Reading side-chain swaps in a minibinder for a MarR-type protein

The target, a bacterial HTH MarR-type domain-containing protein: MPEQITPPASSRPGSAPDSGRCALTELTLAVFRLNGDLLTAGDALVDDLGLTSARWQVLGAVALSPVPLPVAHIARNMGLTRQAVQRVVDDLHGVGFVRIDPNPHHRRAHLVALTGPGETAYRHAIARKDVWFDDLCAGLDPQAIAAAAALLREIQRRIGETAQDDRSIPPKPMRGRDVP

The starting binder, 75 residues long: MAKLSPEQIEEQAESIAKNIFNGDPDDKKYARRTLERAKEEGYIGALEELKKRFPDNRQFQAHISFMLSVLRSSQ

The site follows a target helix bearing Thr25, Leu29, Phe32, Arg33 and Asp37, and extends to a patch around Ala54, Met78 and Leu80. The structures here, and the binding verdicts drawn from them, are computed rather than measured. Every swap is in the binder, and each candidate is compared with the working design, the best so far.

Q: Binder Glu11 forms a salt bridge with target Arg33, and binder Lys18 with target Asp37. Do E11V and K18I increase binding, decrease it or leave it unchanged?

A: They decrease it, by prediction. No reliable pose emerges, probably because hydrocarbon side chains cannot replace the charge pairs.

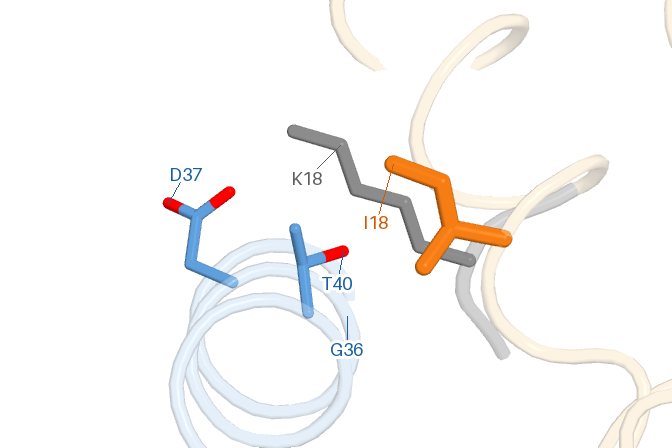
K18I near target Gly36, Asp37 and Thr40, with the old side chain gray, the new one orange and the target blue. Each close-up shows one of several predicted models, with close polar atoms joined by dashes; some don't hold up in repeat predictions, and the text doesn't count them.

Q: Besides Lys18, helix 1 offers Asn19, which hydrogen-bonds to target Asn35 and the backbone of Phe32 and Gly36. Do K18R and N19Q affect binding?

A: They seem to: predicted binding weakens. Arg18 keeps the salt bridge, but Gln19 retains only the bond to target Phe32. The longer amide may overshoot its partners.

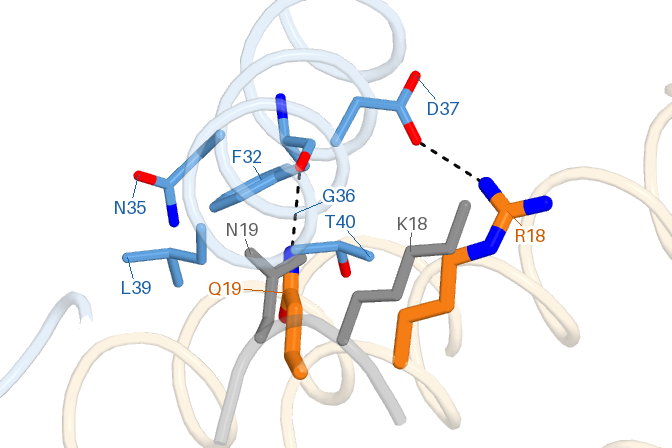
N19Q and K18R near target Phe32, Asn35, Gly36 and Asp37.

Q: In helix 2, binder Asp27 grazes target Arg87, and binder Lys28 pairs with target Asp43. Is binding lost with D27S and K28W?

A: Yes, predicted binding declines, and the pose is uncertain. Tryptophan cannot supply lysine's positive charge, a plausible cause.

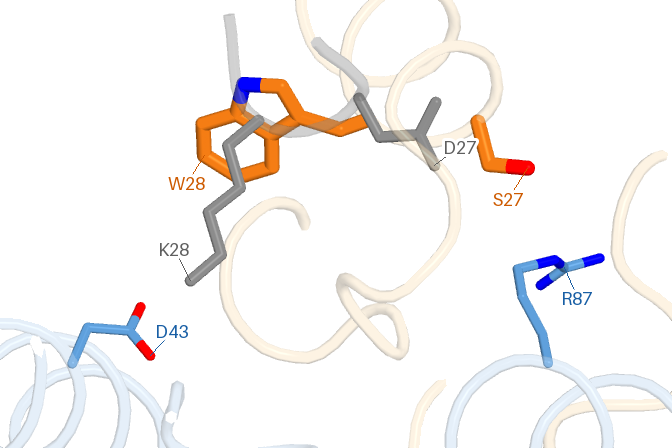
K28W and D27S with target Asp43 and Arg87.

Q: Binder Gln12 lies against target Leu29 and Arg33, Asn19 makes its hydrogen bonds, and the loop residue Phe21 rests on target Ala54, Gln57 and Leu80. Would binding be better or worse after Q12F, N19Q and F21R?

A: Much worse, the prediction says, with no dependable pose. Arginine probably suits the largely nonpolar patch poorly, and Phe12 cannot make glutamine's hydrogen bond to the target Leu29 backbone.

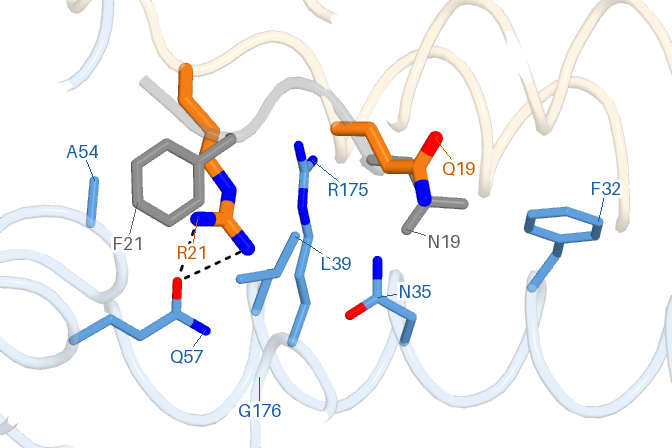
F21R and N19Q near target Phe32, Asn35, Ala54 and Gln57.

Q: Binder Leu4 touches target Leu29, and Glu11 pairs with target Arg33. Do L4N and E11G impair binding?

A: Yes, predicted binding is severely impaired, and the binder cannot be placed with confidence. The swaps remove a hydrophobic contact and a charge partner, and glycine may also loosen helix 1.

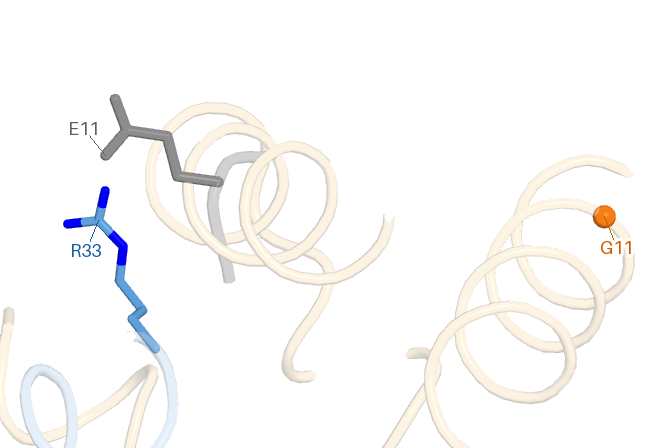
E11G beside target Arg33, with the variant laid onto the earlier design's pose.

Q: Binder Asn19 bonds around target Asn35, while Phe21 covers target Ala54 and Leu80. Would you call N19D with F21E a gain or a loss?

A: Seemingly a large loss in predicted binding, without a trustworthy pose. Aspartate cannot donate hydrogen bonds as asparagine does, and glutamate is likely costly to bury.

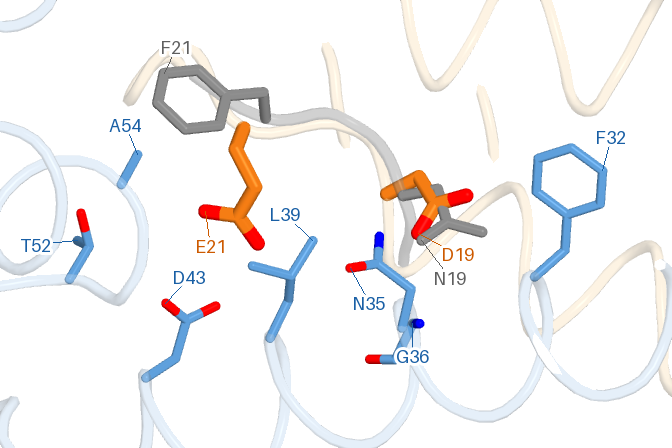
F21E and N19D near target Phe32, Asn35 and Ala54, overlaid on the earlier design's pose.

Q: Binder Asn19 bonds to the target helix, and loop residue Asn22 brushes target Ala54, Arg87, Val88 and Asp91. How would you classify binding after N19Q and N22K?

A: Decreased, by prediction, with the pose unresolved. Gln19 may again fit badly, though Lys22 could share the blame.

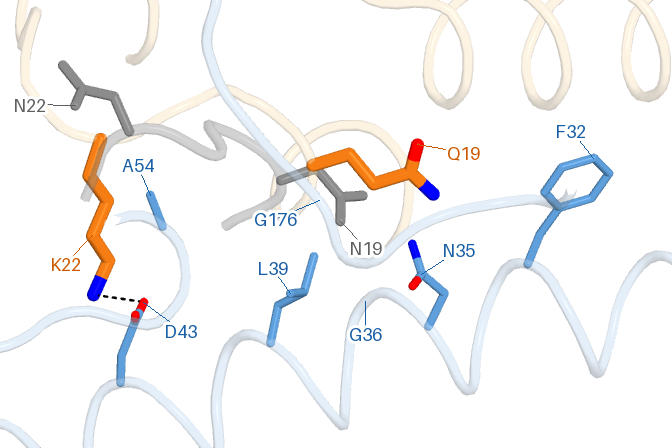
N19Q and N22K near target Phe32, Asn35, Asp43 and Ala54.

Q: Binder Gln12 bonds to the target Leu29 backbone, and Phe66, in helix 4, spans target Thr25, Thr28, Leu29 and Phe32. Do Q12L and F66L affect binding?

A: Apparently so: modelled binding weakens. Leu12 still packs but loses the hydrogen bond, and Leu66 no longer reaches target Thr25. Binder Lys28's salt bridge and Arg58's bond to target Gly79 also vanish. Leucine may be too small to replace the ring.

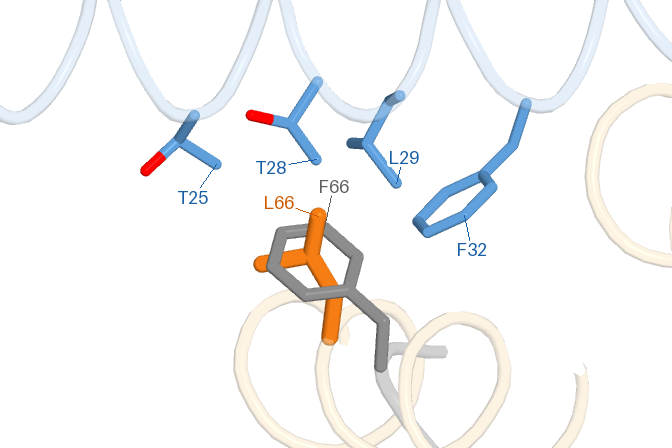
F66L against target Thr25, Thr28, Leu29 and Phe32.

Q: Binder Ala62 and Phe66 both sit against target Phe32. Is binding lost with A62R and F66D?

A: Yes, predicted binding declines steeply, leaving no credible pose. Both swaps bring charge to a hydrophobic surface, where shedding water is probably too expensive.

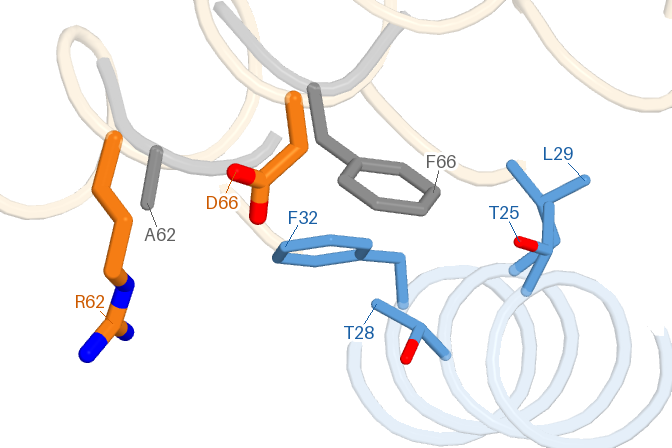
F66D and A62R near target Leu29 and Phe32, overlaid on the earlier design's pose.

Q: In helix 4, binder His63 contacts target Phe32, and Val70 just reaches target Thr25. Would binding be better or worse after H63M and V70L?

A: Better, by prediction, so this becomes the working design. Met63 stays on target Phe32, while Leu70 packs against Thr25 and Leu29. Binder Gln12 gains a hydrogen bond to target Arg33, though Arg58 loses its bond to target Gly79. Fuller hydrophobic coverage likely helps, but neither swap can be credited alone.

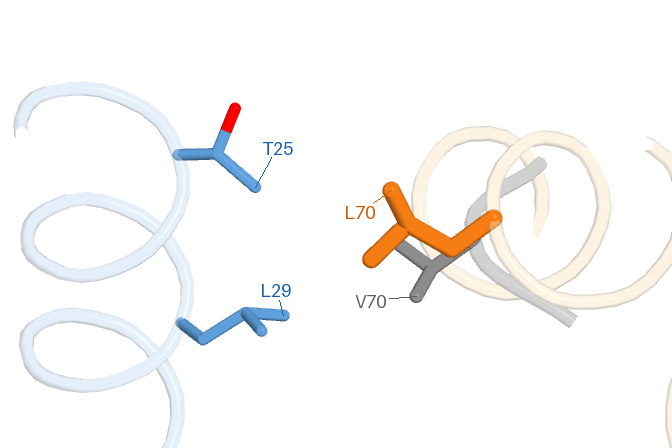
V70L beside target Thr25 and Leu29.

Q: Binder Glu11 now leans on target Arg33, Met63 on target Phe32, and Leu70 on target Thr25 and Leu29. Do E11K, M63G and L70S impair binding?

A: Yes, predicted binding suffers badly, and no firm pose is found. Lys11 may repel the arginine, while glycine and serine strip away hydrophobic bulk.

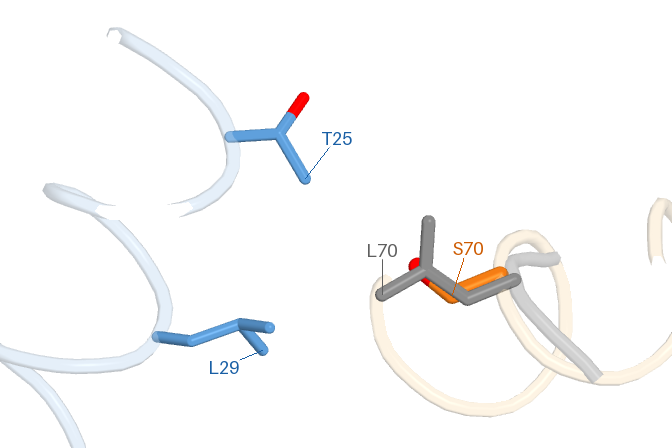
L70S near target Thr25 and Leu29, overlaid on the earlier design's pose.

Q: Binder Ser15 nestles against target Arg33, and Phe66 covers the surface around target Leu29. In your view, is S15R with F66T a gain or a loss?

A: Seemingly a heavy loss in modelled binding, with the placement in doubt. Arg15 could crowd and repel the target's arginine, and threonine probably leaves the ring's space underfilled.

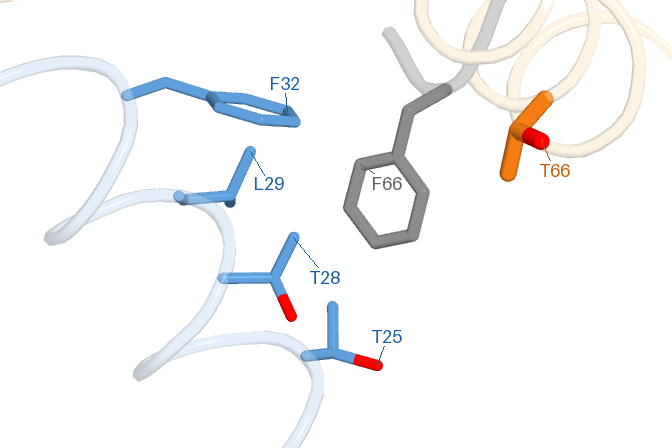
F66T near target Thr25, Thr28, Leu29 and Phe32, overlaid on the earlier design's pose.

Q: Binder Met1 currently touches target Thr25, while Ala38 in helix 2 has no consistent partner. Do M1W and A38G increase binding, decrease it or leave it unchanged?

A: They increase it, by prediction, and both carry forward. Trp1 settles on target Cys22, and Gly38 stays out of contact. Binder Ser15 gains backbone bonds to target Phe32 and Arg33, and Phe21 reaches target Ala84. Meanwhile, binder Glu11 and Gln12 lose interactions with target Arg33, and Asn19 its bond to target Gly36. The broad indole may help, though the cause is not isolated.

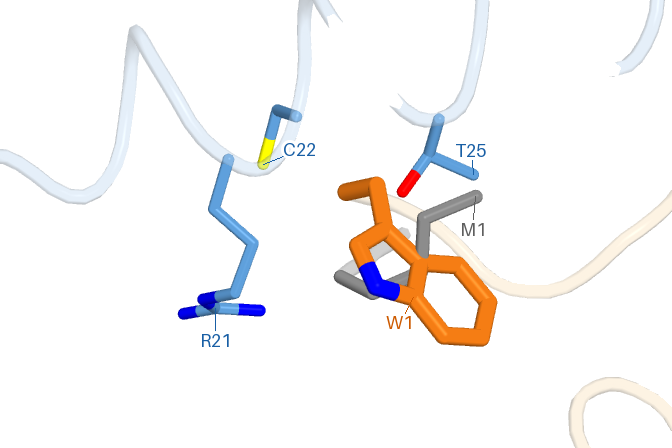
M1W near target Arg21, Cys22 and Thr25.

Q: In the binder's loops, Phe21 now contacts target Ala54, Leu80, Ala84 and Val88, Gly23 has no regular partner, and Asn57 skims target Leu80. Do F21Y, G23R and N57H affect binding?

A: They seem to: predicted binding weakens sharply. Tyr21 hydrogen-bonds to target Gln57 but leaves Ala84 and Val88. Arg23 grazes target Arg87, which loses its salt bridge to binder Asp27, and His57 makes no lasting contact. The new hydrogen bond may not repay the shifted packing and the meeting of like charges.

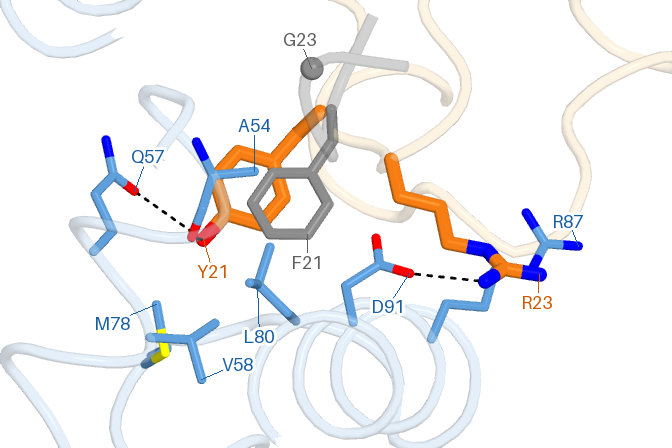
F21Y and G23R near target Ala54, Gln57, Leu80 and Arg87.

Q: Binder Ala2 near the chain's start, Ala17 in helix 1 and Ser65 in helix 4 all lack consistent target contacts. Is binding lost with A2S, A17P and S65D?

A: No, predicted binding improves, and all join the working design. Only Ser2 meets the target, lightly, at Cys22. Binder Glu11 returns to target Arg33, while the Ser15 bonds and Asp27 salt bridge disappear. These contacts do not explain the gain, and proline usually disrupts a helix.

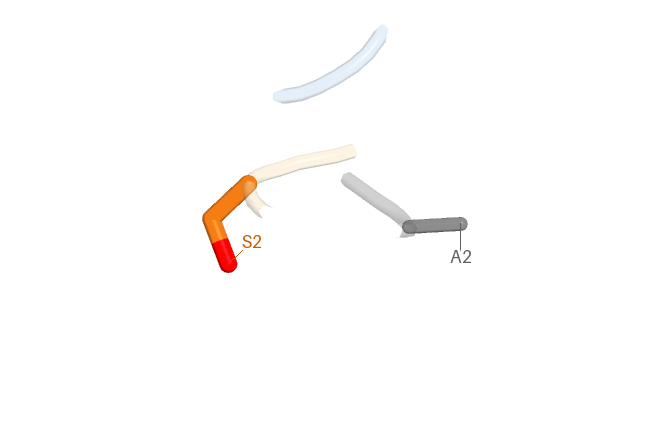
A2S, with the old binder laid onto the new pose and no target residue close enough to draw.

Q: Binder Gln8 in helix 1 brushes target Glu26, and Phe21 now sits on target Ala54, Met78 and Leu80. Would binding be better or worse after Q8E and F21E?

A: Far worse, by prediction. Glu8 has no stable contact, and Glu21 only grazes target Leu80. Losing the ring's hydrophobic packing is the likeliest cause, though Glu8 may also be repelled by target Glu26.

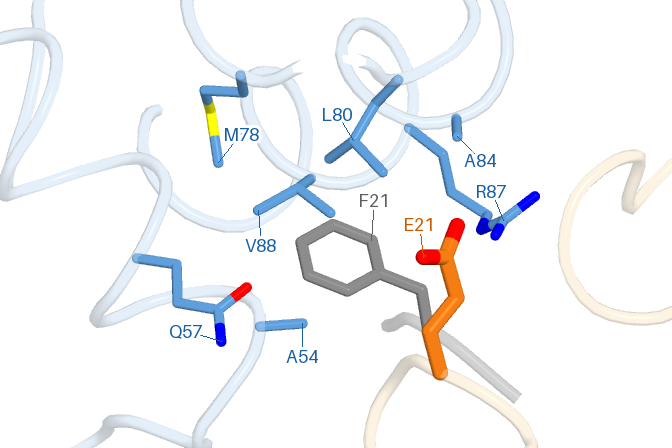
F21E near target Ala54, Met78 and Leu80.

Q: Binder Asn19 bonds to target Phe32, Asn35 and Gly36, while loop residue Pro55 lightly touches target Thr81. Do N19S and P55E impair binding?

A: Yes, predicted binding is impaired. Ser19 only skims its neighbours, and Glu55 has no regular contact. Serine seems too short to reproduce asparagine's hydrogen bonds.

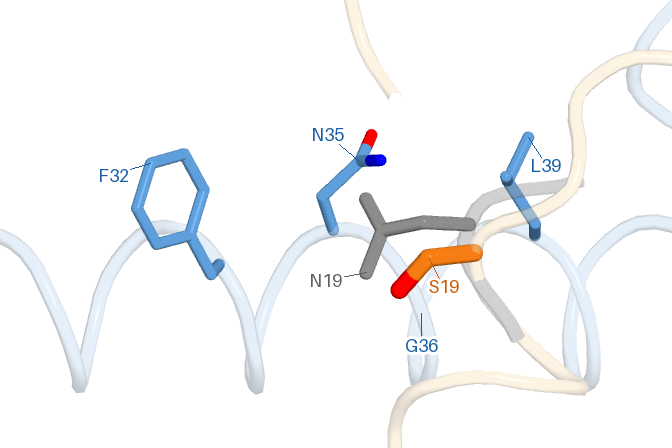
N19S near target Phe32, Asn35, Gly36 and Leu39.

The best design overall carries M1W, A2S, A17P, A38G, H63M, S65D and V70L. It is predicted to bind far better than the start, with a confidently modelled interface.

Its sequence: WSKLSPEQIEEQAESIPKNIFNGDPDDKKYARRTLERGKEEGYIGALEELKKRFPDNRQFQAMIDFMLSLLRSSQ

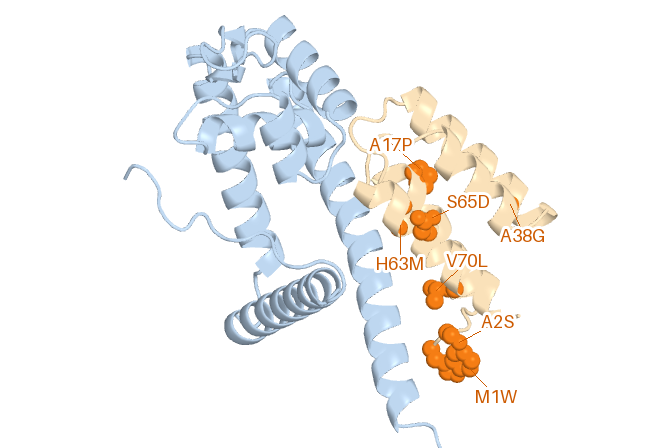
The whole final complex, with the target pale blue, the binder pale orange and the changed side chains as orange spheres.

The swaps always came in groups, so preferences at single positions are inferences. The predictions favor broad hydrophobic coverage of target Thr25, Thr28, Leu29 and Phe32 by binder Phe66, Leu70 and Met63, with Trp1 nearby on target Cys22. They also favor phenylalanine at binder position 21, against target Ala54, Met78 and Leu80.

Around these patches, they favor precisely fitted polar groups. Binder Asn19 bonds to target Asn35 and the neighbouring backbone, while binder Gln12 and a small Ser15 lie against target Arg33. Binder Glu11, Lys18, Lys28 and Asp56 pair with target Arg33, Asp37, Asp43 and Arg87, respectively.

The predictions argue against putting charge on the hydrophobic patches, shrinking the side chains that cover them, changing Asn19's length or charge, removing salt-bridge partners, and placing positive side chains beside the target's arginines.